# Nanobody variants against a PDZ domain-containing protein

The target is a PDZ domain-containing protein from Percomorphaceae: MSKVIQKKNHWITKVNECTLVPDACGELNVELRGGAENGEFPYVGHVGEDLLLQDGKLCEGELLLEVDGLAVPGLPLYDISALVKFCNGPIRMRTVRQG

The starting nanobody, numbered sequentially rather than by an antibody scheme: QVQLQESGGGLVQSGGSLRLSCAASRNIGIFGREGWYRQAPGNQRELVASIFSDGSTQYVDSVKGRFTISRDIAENTVYLQMNSLNPEDTAVYYCKGIMREDYRPVQYWGKGTQVTVSS

Structure prediction before any mutation:
């Protein structure tokens, strides 16, 4: 019985990876929401029509796992936003769809 | 704090090879990403290659198949092997690392190393 419960957890989630390109103003054109100061897991909010993807896809509502190889769960949104601003060029994100 | 120092730049003929090194003063295993950037005169600094904490890599299209980024965690060093160089690769090459220090993200840049490719 215990093995069956743990097996289901392993098959529910699939990590998605994408690479976003900032626009000429340095904006990614995607809203990030949640974060530790809100007592929430960080996630992808509104995805703007101007979003530039070099690779992959990004959908509203995906849970945010990593930004540029750094784990972001547990961080305040302010610090996640600072990571985005530190990137000079393409930025890699890893997300997971709730499902 | 972490200091990054590049070496291995120089003058090389077209078709030649160079290996750049980026030595870190502390453990590079804590970087989420280390990358090589380059800046030619009159241009903006651009990403060339990245290596992430899980060991995966990314390259811009113009260097794919010619450049290889790698790391030696024991030596706290990241490398960029550059093969089949052409004059368009002439630039100052910079090493950058992004890490989490306490509860705050920080970034570190090296001072750069000149690569000049003659025809």
């Amino acid at each position: 019985m215990s093995k069956v419960i743990q097996k289901k957890n392993h098959w529910i989630t699939k990590v998605n990876e994408c690479t976003l390109v900032p626009d000429a103003c340095g904006e990614l054109n995607v809203e990030l929401r949640g974060g530790a100061e809100n007592g929430e897991f960080p996630y992808v909010g509104h995805v703007g029509e101007d979003l530039l993807l070099q690779d992959g896809k990004l959908c509203e509502g995906e849970l945010l796992l990593e930004v540029d190889g750094l784990a972001v769960p547990g961080l305040p949104l302010y610090d996640i936003s600072a990571l985005v601003k530190f990137c000079n060029g393409p930025i890699r994100m890893r997300t997971v769809r709730q499902g | 704090q972490v200091q990054l120092q590049e070496s291995g730049g120089g003058l090389v003929q077209s078709g030649g090879s160079l290996r750049l090194s980026c030595a870190a003063s502390r453990n590079i295993g804590i970087f989420g990403r280390e990358g090589w950037y380059r800046q030619a005169p009159g241009n903006q600094r651009e990403l060339v290659a990245s290596i992430f904490s899980d060991g995966s890599t990314q390259y811009v299209d113009s260097v794919k198949g010619r450049f290889t980024i790698s790391r030696d965690i024991a030596e706290n060093t990241v490398y960029l092997q550059m093969n089949s160089l052409n004059p368009e690769d002439t630039a100052v090459y910079y090493c950058k690392g992004i890490m989490r220090e306490d509860y705050r993200p920080v970034q570190y840049w090296g001072k750069g190393t000149q690569v000049t490719v003659s025809s």

All structures and binding effects described here are computed, not measured.

## The CDR loops and their partners

The first variant is F52Y+Y103N+Q107M. The binder's F52 (CDR2) rests against target D68 and R92; in CDR3, Y103 grazes target L75 and D79, and Q107 lies on target F86. The variant is predicted to bind better and becomes the baseline, the design that later variants build on and are compared with. Y52 hydrogen-bonds to the target's R92 backbone, N103 stays peripheral, and M107 finds no steady partner. The added hydroxyl may help, but no change is isolated.

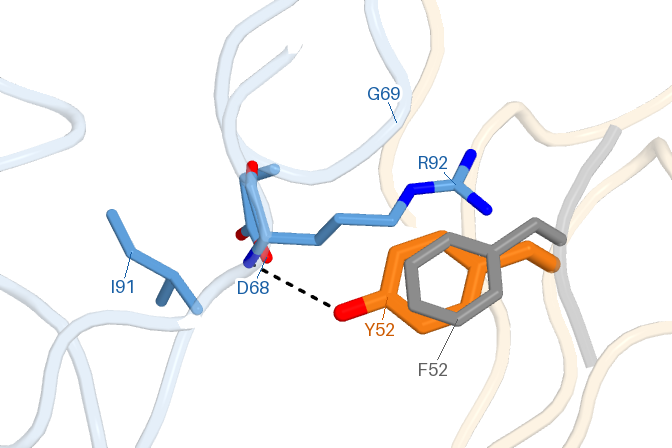
F52Y beside target D68, G69 and R92, with the old side chain gray, the new one orange and target residues blue. Each close-up shows one of several predicted models, with close polar atoms joined by dashes; some don't hold up in repeat predictions, and the text doesn't count them.

K96T+P105R alters CDR3, where K96 hydrogen-bonds to target N88 and P105 sits against target L75, D79 and L83. It comes out far behind in the prediction, with no reliable pose. Losing the hydrogen bond or forcing arginine among leucines could be responsible.

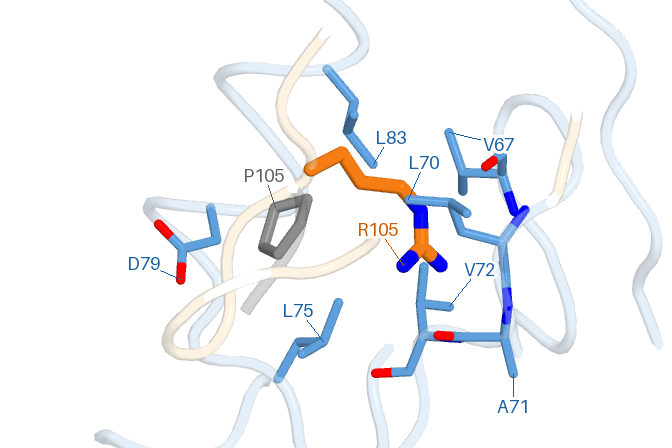
P105R overlaid on the baseline pose, near target L75, D79 and L83.

In G32I+M99F, the binder's G32 (CDR1) brushes target G69 and L70, while M99 (CDR3) just reaches L70. The pair is predicted to impair binding severely, and the binder cannot be placed with confidence. Either larger side chain may crowd this target loop.

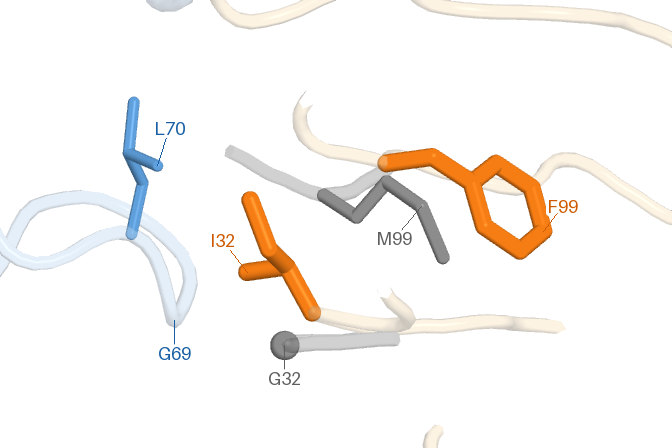
G32I+M99F with target G69 and L70.

I98L+M99F pairs the same phenylalanine with a change at CDR3's I98, which contacts target L70 and L83. This variant is far inferior by the score. L98 keeps those partners and adds target D68, while F99 only skims L70. The contacts do not explain the drop, though M99F is common to both setbacks.

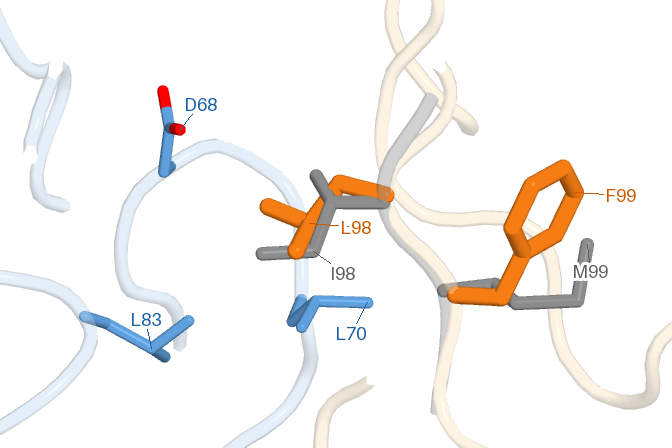
I98L+M99F with target D68, L70 and L83.

G32A adds just a methyl group where the binder's glycine brushes target G69 and L70. It is predicted to stabilize the complex and joins the baseline. A32 now nestles against both residues, suggesting a small gap that alanine fills and isoleucine may overfill.

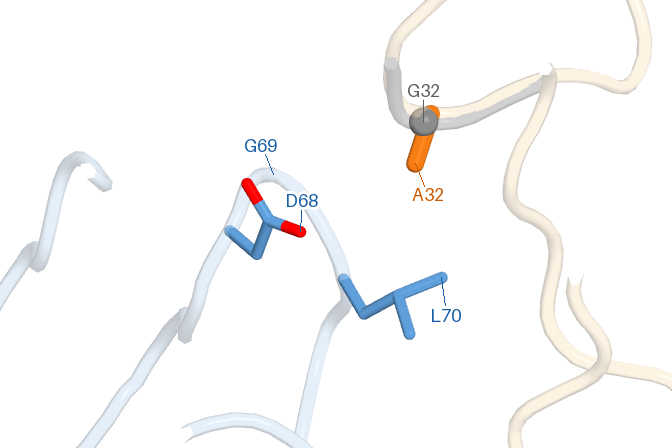
G32A beside target D68, G69 and L70.

## Around target D68 and R92

R33H replaces a CDR1 arginine that forms a salt bridge with target D68 and a hydrogen bond to the target's P90 backbone. The prediction puts it far behind. H33 touches target D68 and G69 but makes neither bond, and the pose shifts. Histidine, shorter and mostly uncharged, probably cannot anchor the loop.

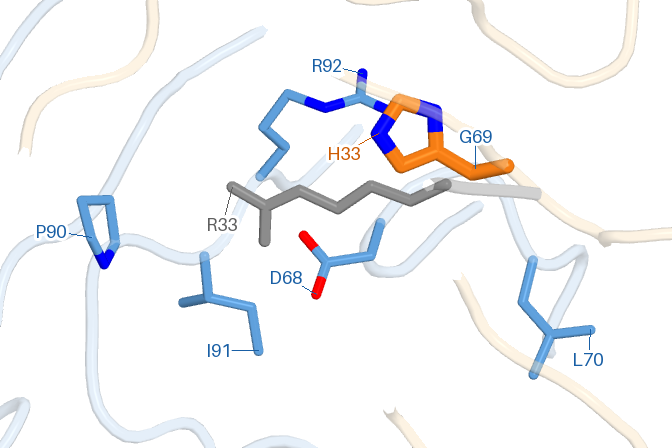
R33H with target D68, G69 and P90.

Y52D removes the binder's ring that covers target D68, G69 and R92 and bonds to the R92 backbone. Predicted binding is much worse, and no dependable pose emerges. Aspartate likely gives up that packing while bringing negative charge close to target D68.

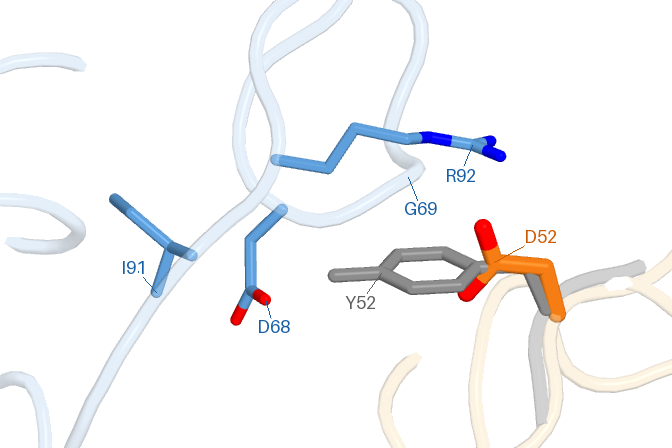
Y52D overlaid on the baseline pose, near target D68, G69 and R92.

## CDR3 along the target's loop and helix

I98L+R104G changes the binder's I98, now resting on target L70, and R104, which forms a salt bridge with D79 in the target's helix. The score is essentially unchanged, so the baseline stays. L98 reaches target D68, L70 and L83, while G104 hardly meets D79. Either the salt bridge matters little or the added packing offsets its loss. Leucine's acceptability here casts further suspicion on M99F.

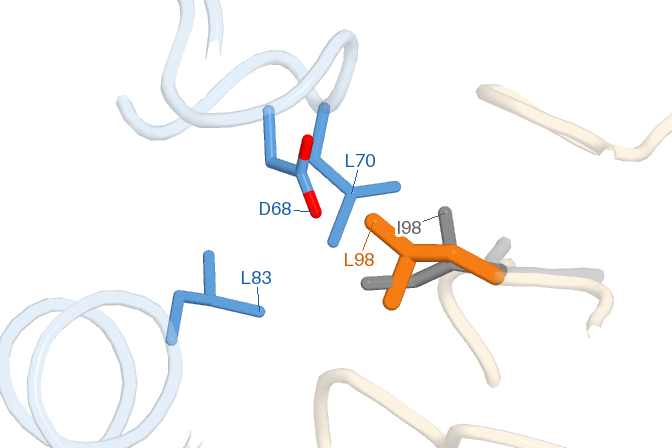
I98L with target D68, L70 and L83.

I98F+R104A revisits the same binder positions, which face target L70 and D79. It is predicted to destabilize the complex greatly. F98 touches the same residues as leucine did, and A104 forms no salt bridge. Since position 104 tolerated glycine, the bulky ring is the likelier cause.

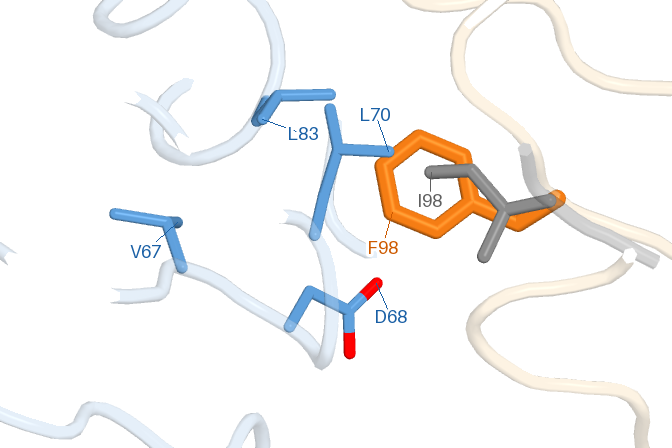
I98F with target D68, L70 and L83.

R100A trims a CDR3 arginine that lies on target L75 and hydrogen-bonds to the backbone of target A71 and P73. Predicted binding holds level, and the change is not kept. A100 retains only a glancing contact with target L70. The arginine's bonds may be worth little more than the water contacts they replace.

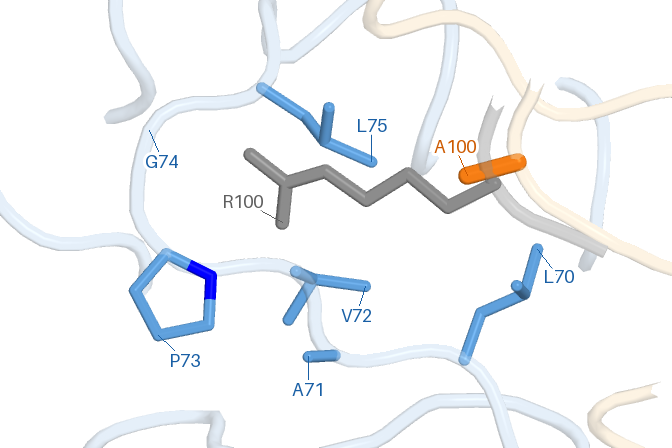
R100A beside target L70, A71, P73 and L75.

S56P+P105A changes CDR2's S56, hydrogen-bonded to target R92, and CDR3's P105, set against target D79 and L83. The pair is superior by the score and enters the baseline. P56 only grazes R92, while A105 keeps its packing and gains a backbone hydrogen bond to D79. The backbones of framework residues R45 and L47 also bond to target N88. Replacing proline frees a backbone NH, a plausible benefit, although P56 could contribute by stiffening CDR2.

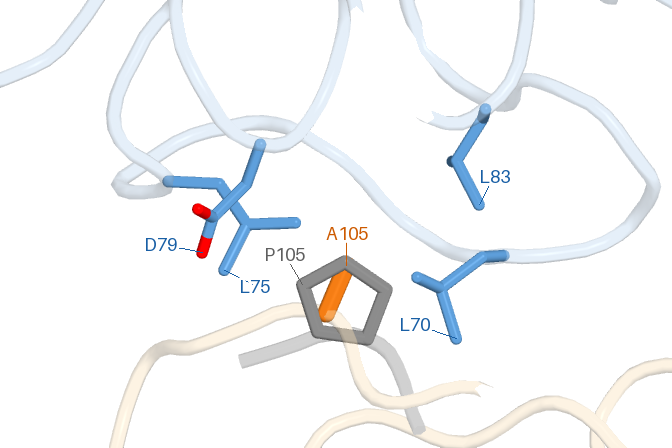
P105A with target L75, D79 and L83.

## Both sides of target D68

R33S+Y52H replaces the binder's arginine paired with target D68 and its tyrosine lying on target D68, G69 and R92. It is predicted to bind much worse. The binder adopts another pose, with both new residues against target Y78 and S33 bonded to target D79. The original arrangement apparently depends on one or both of the old side chains.

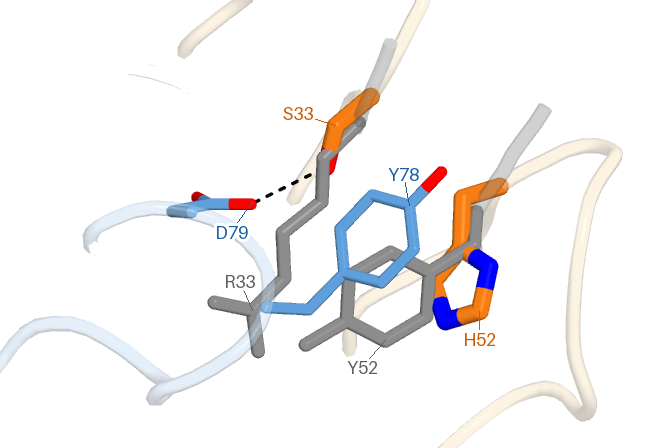
R33S+Y52H near target Y78 and D79, with the baseline binder superposed on the variant.

Next is R33K+E34L+M107Q. The binder's R33 bonds to target D68 and P90, E34 has no steady partner, and M107 now lies on target A82 and L83. The variant ties with the baseline in the prediction and is set aside. K33 preserves the salt bridge without the P90 bond, L34 stays unengaged, and Q107 touches L83 and bonds to the A82 backbone. Positive charge seems to be what position 33 chiefly supplies.

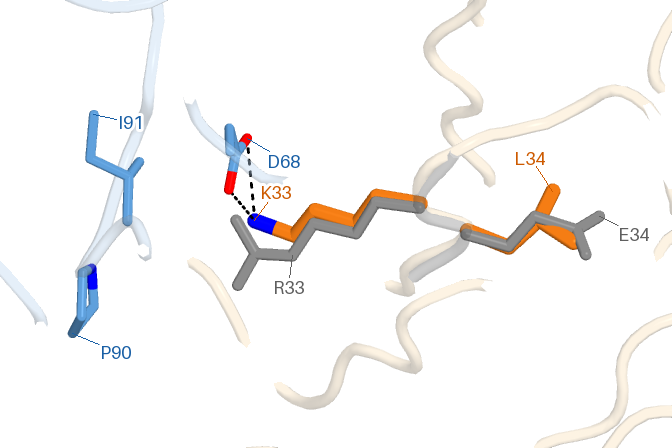
R33K+E34L with target D68, P90 and I91.

I98F now comes alone, at a point where the binder's I98 contacts target D68. It is inferior by the score. F98 adds target L70 and L83, but the binder's A105 loses its contact with L83. The ring may displace neighboring packing, so touching more residues need not mean fitting better.

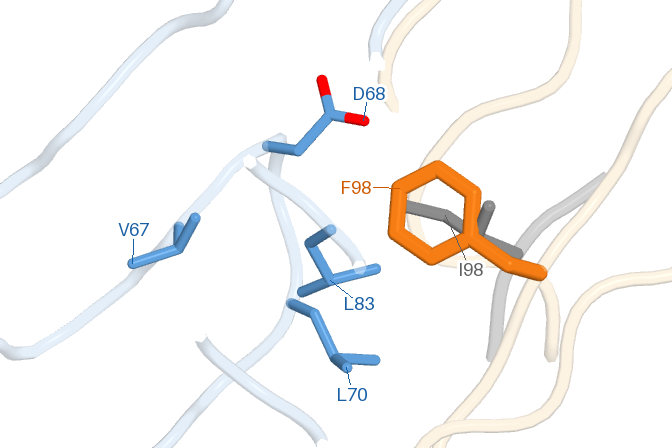
I98F amid target V67, D68, L70 and L83.

## CDR2 and the target's strand

Y52Q puts a neutral amide in place of the binder's ring over target D68, G69 and R92. It is predicted to impair binding sharply. Q52 scarcely reaches G69 and R92, and the binder's A32, R33 and Y37 lose contacts too. Even without aspartate's charge, removing the ring is costly, so its broad surface probably steadies the surrounding interface.

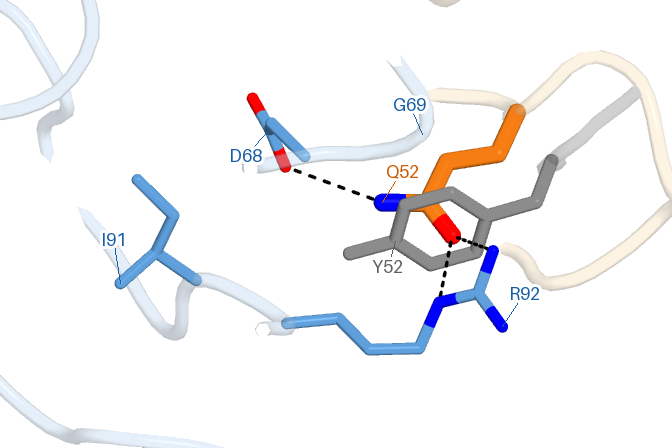
Y52Q with target D68, G69 and R92.

D54Y replaces the CDR2 aspartate that forms salt bridges with target R92 and R94. This comes out far behind in the prediction. Y54 manages a hydrogen bond to R92, but a neutral ring presumably cannot match a carboxylate beside these arginines.

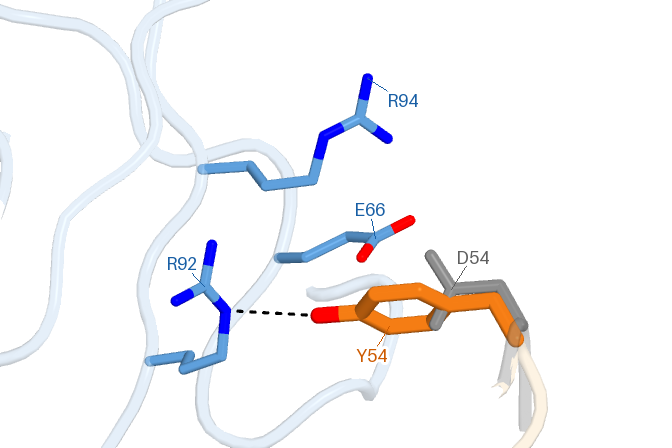
D54Y with target E66, R92 and R94.

## CDR3 and the rim of the site

R100E+N103E brings acids into CDR3. R100 lies on target L70 and L75 and bonds to the A71 and P73 backbone, while N103 skims target L75, P76 and D79. The score barely moves, and the baseline stands. Both glutamates make only faint contact. Like R100A, this suggests a forgiving edge of the interface.

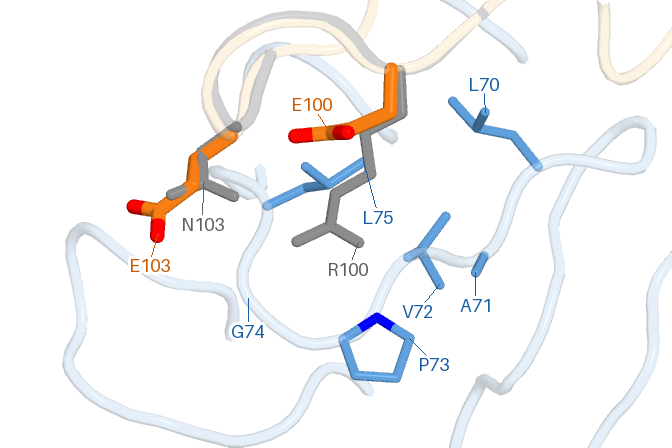
R100E+N103E along the target loop from L70 to L75.

Y52Q+D54P+R104F changes the binder's tyrosine on target D68, G69 and R92, its aspartate paired with target R92 and R94, and its arginine against target P76 and D79. The combination is predicted to destabilize the complex severely and yields no trustworthy pose. Y52Q was already costly alone, and losing the salt bridges may compound it.

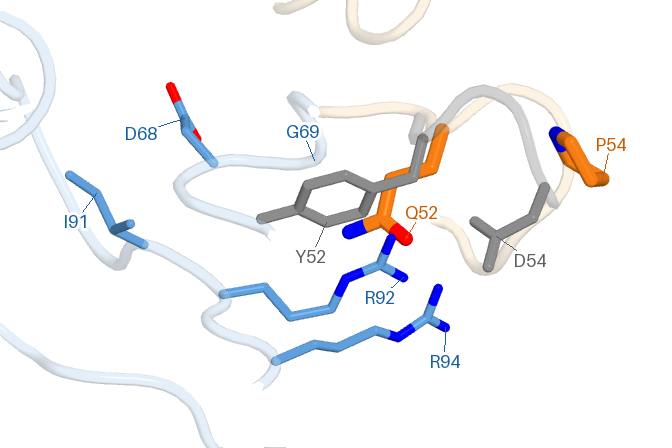
Y52Q+D54P overlaid on the baseline pose, near target D68, R92 and R94.

R100M+A105Y changes the binder's R100, along the target's L70–L75 loop, and A105, which touches target L83 and bonds through its backbone to D79. Binding is predicted to be far worse. M100 retains the leucine contacts. Y105 spreads over target L70, D79, A82 and L83, but the backbone bonds to D79 and, from the framework, to target N88 disappear. Because position 100 accepted other residues, the likelier cause is tyrosine pushing the binder out of position.

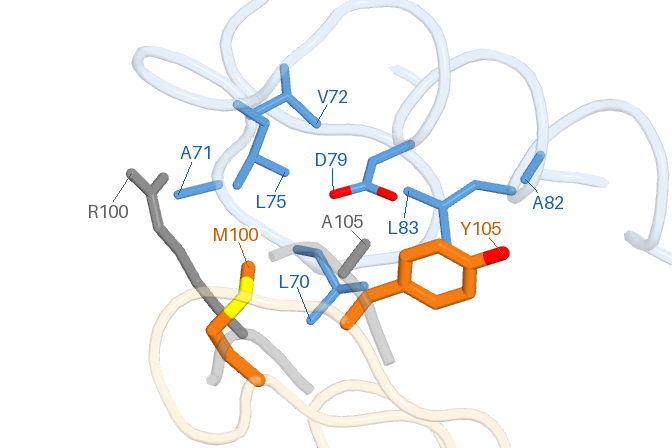
R100M+A105Y with target L70, L75, D79 and L83.

## What the target wants from a binder

The best design carries G32A+F52Y+S56P+Y103N+P105A+Q107M. It is far superior to the start by the score, and its interface is predicted with confidence.

Its sequence: QVQLQESGGGLVQSGGSLRLSCAASRNIGIFAREGWYRQAPGNQRELVASIYSDGPTQYVDSVKGRFTISRDIAENTVYLQMNSLNPEDTAVYYCKGIMREDNRAVMYWGKGTQVTVSS

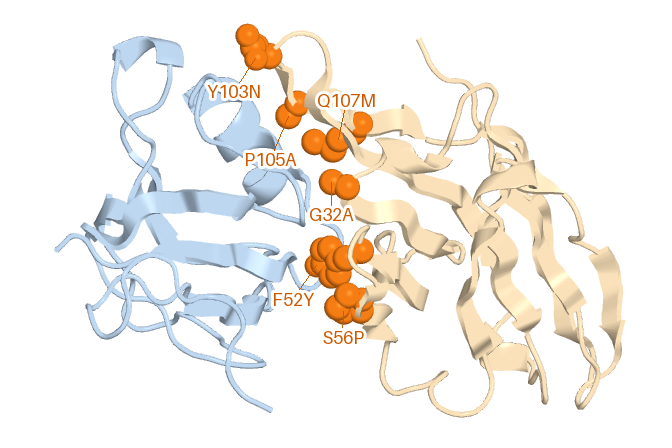
The final complex, with the target pale blue, the binder pale orange and side chains that differ from the start as orange spheres.

The predictions favor an interface carried by binder positions 33, 52 and 54: a long, positive side chain at 33 for target D68, a large aromatic ring at 52 over target G69 and R92, and an acid at 54 for target R92 and R94. They also favor close fits elsewhere, with alanine at binder position 32 against target G69 and L70, isoleucine or leucine at 98, and a small residue at 105 whose backbone can reach target D79. The framework's modelled bonds to target N88 look worth preserving, while binder positions 100, 103 and 107, and perhaps 104, appear more permissive.

The predictions argue against removing the charge at 33 or 54, losing the ring at 52, or placing phenylalanine at 98. Bulky replacements at 32, 99 and 105 also look risky, though these appear only alongside other changes.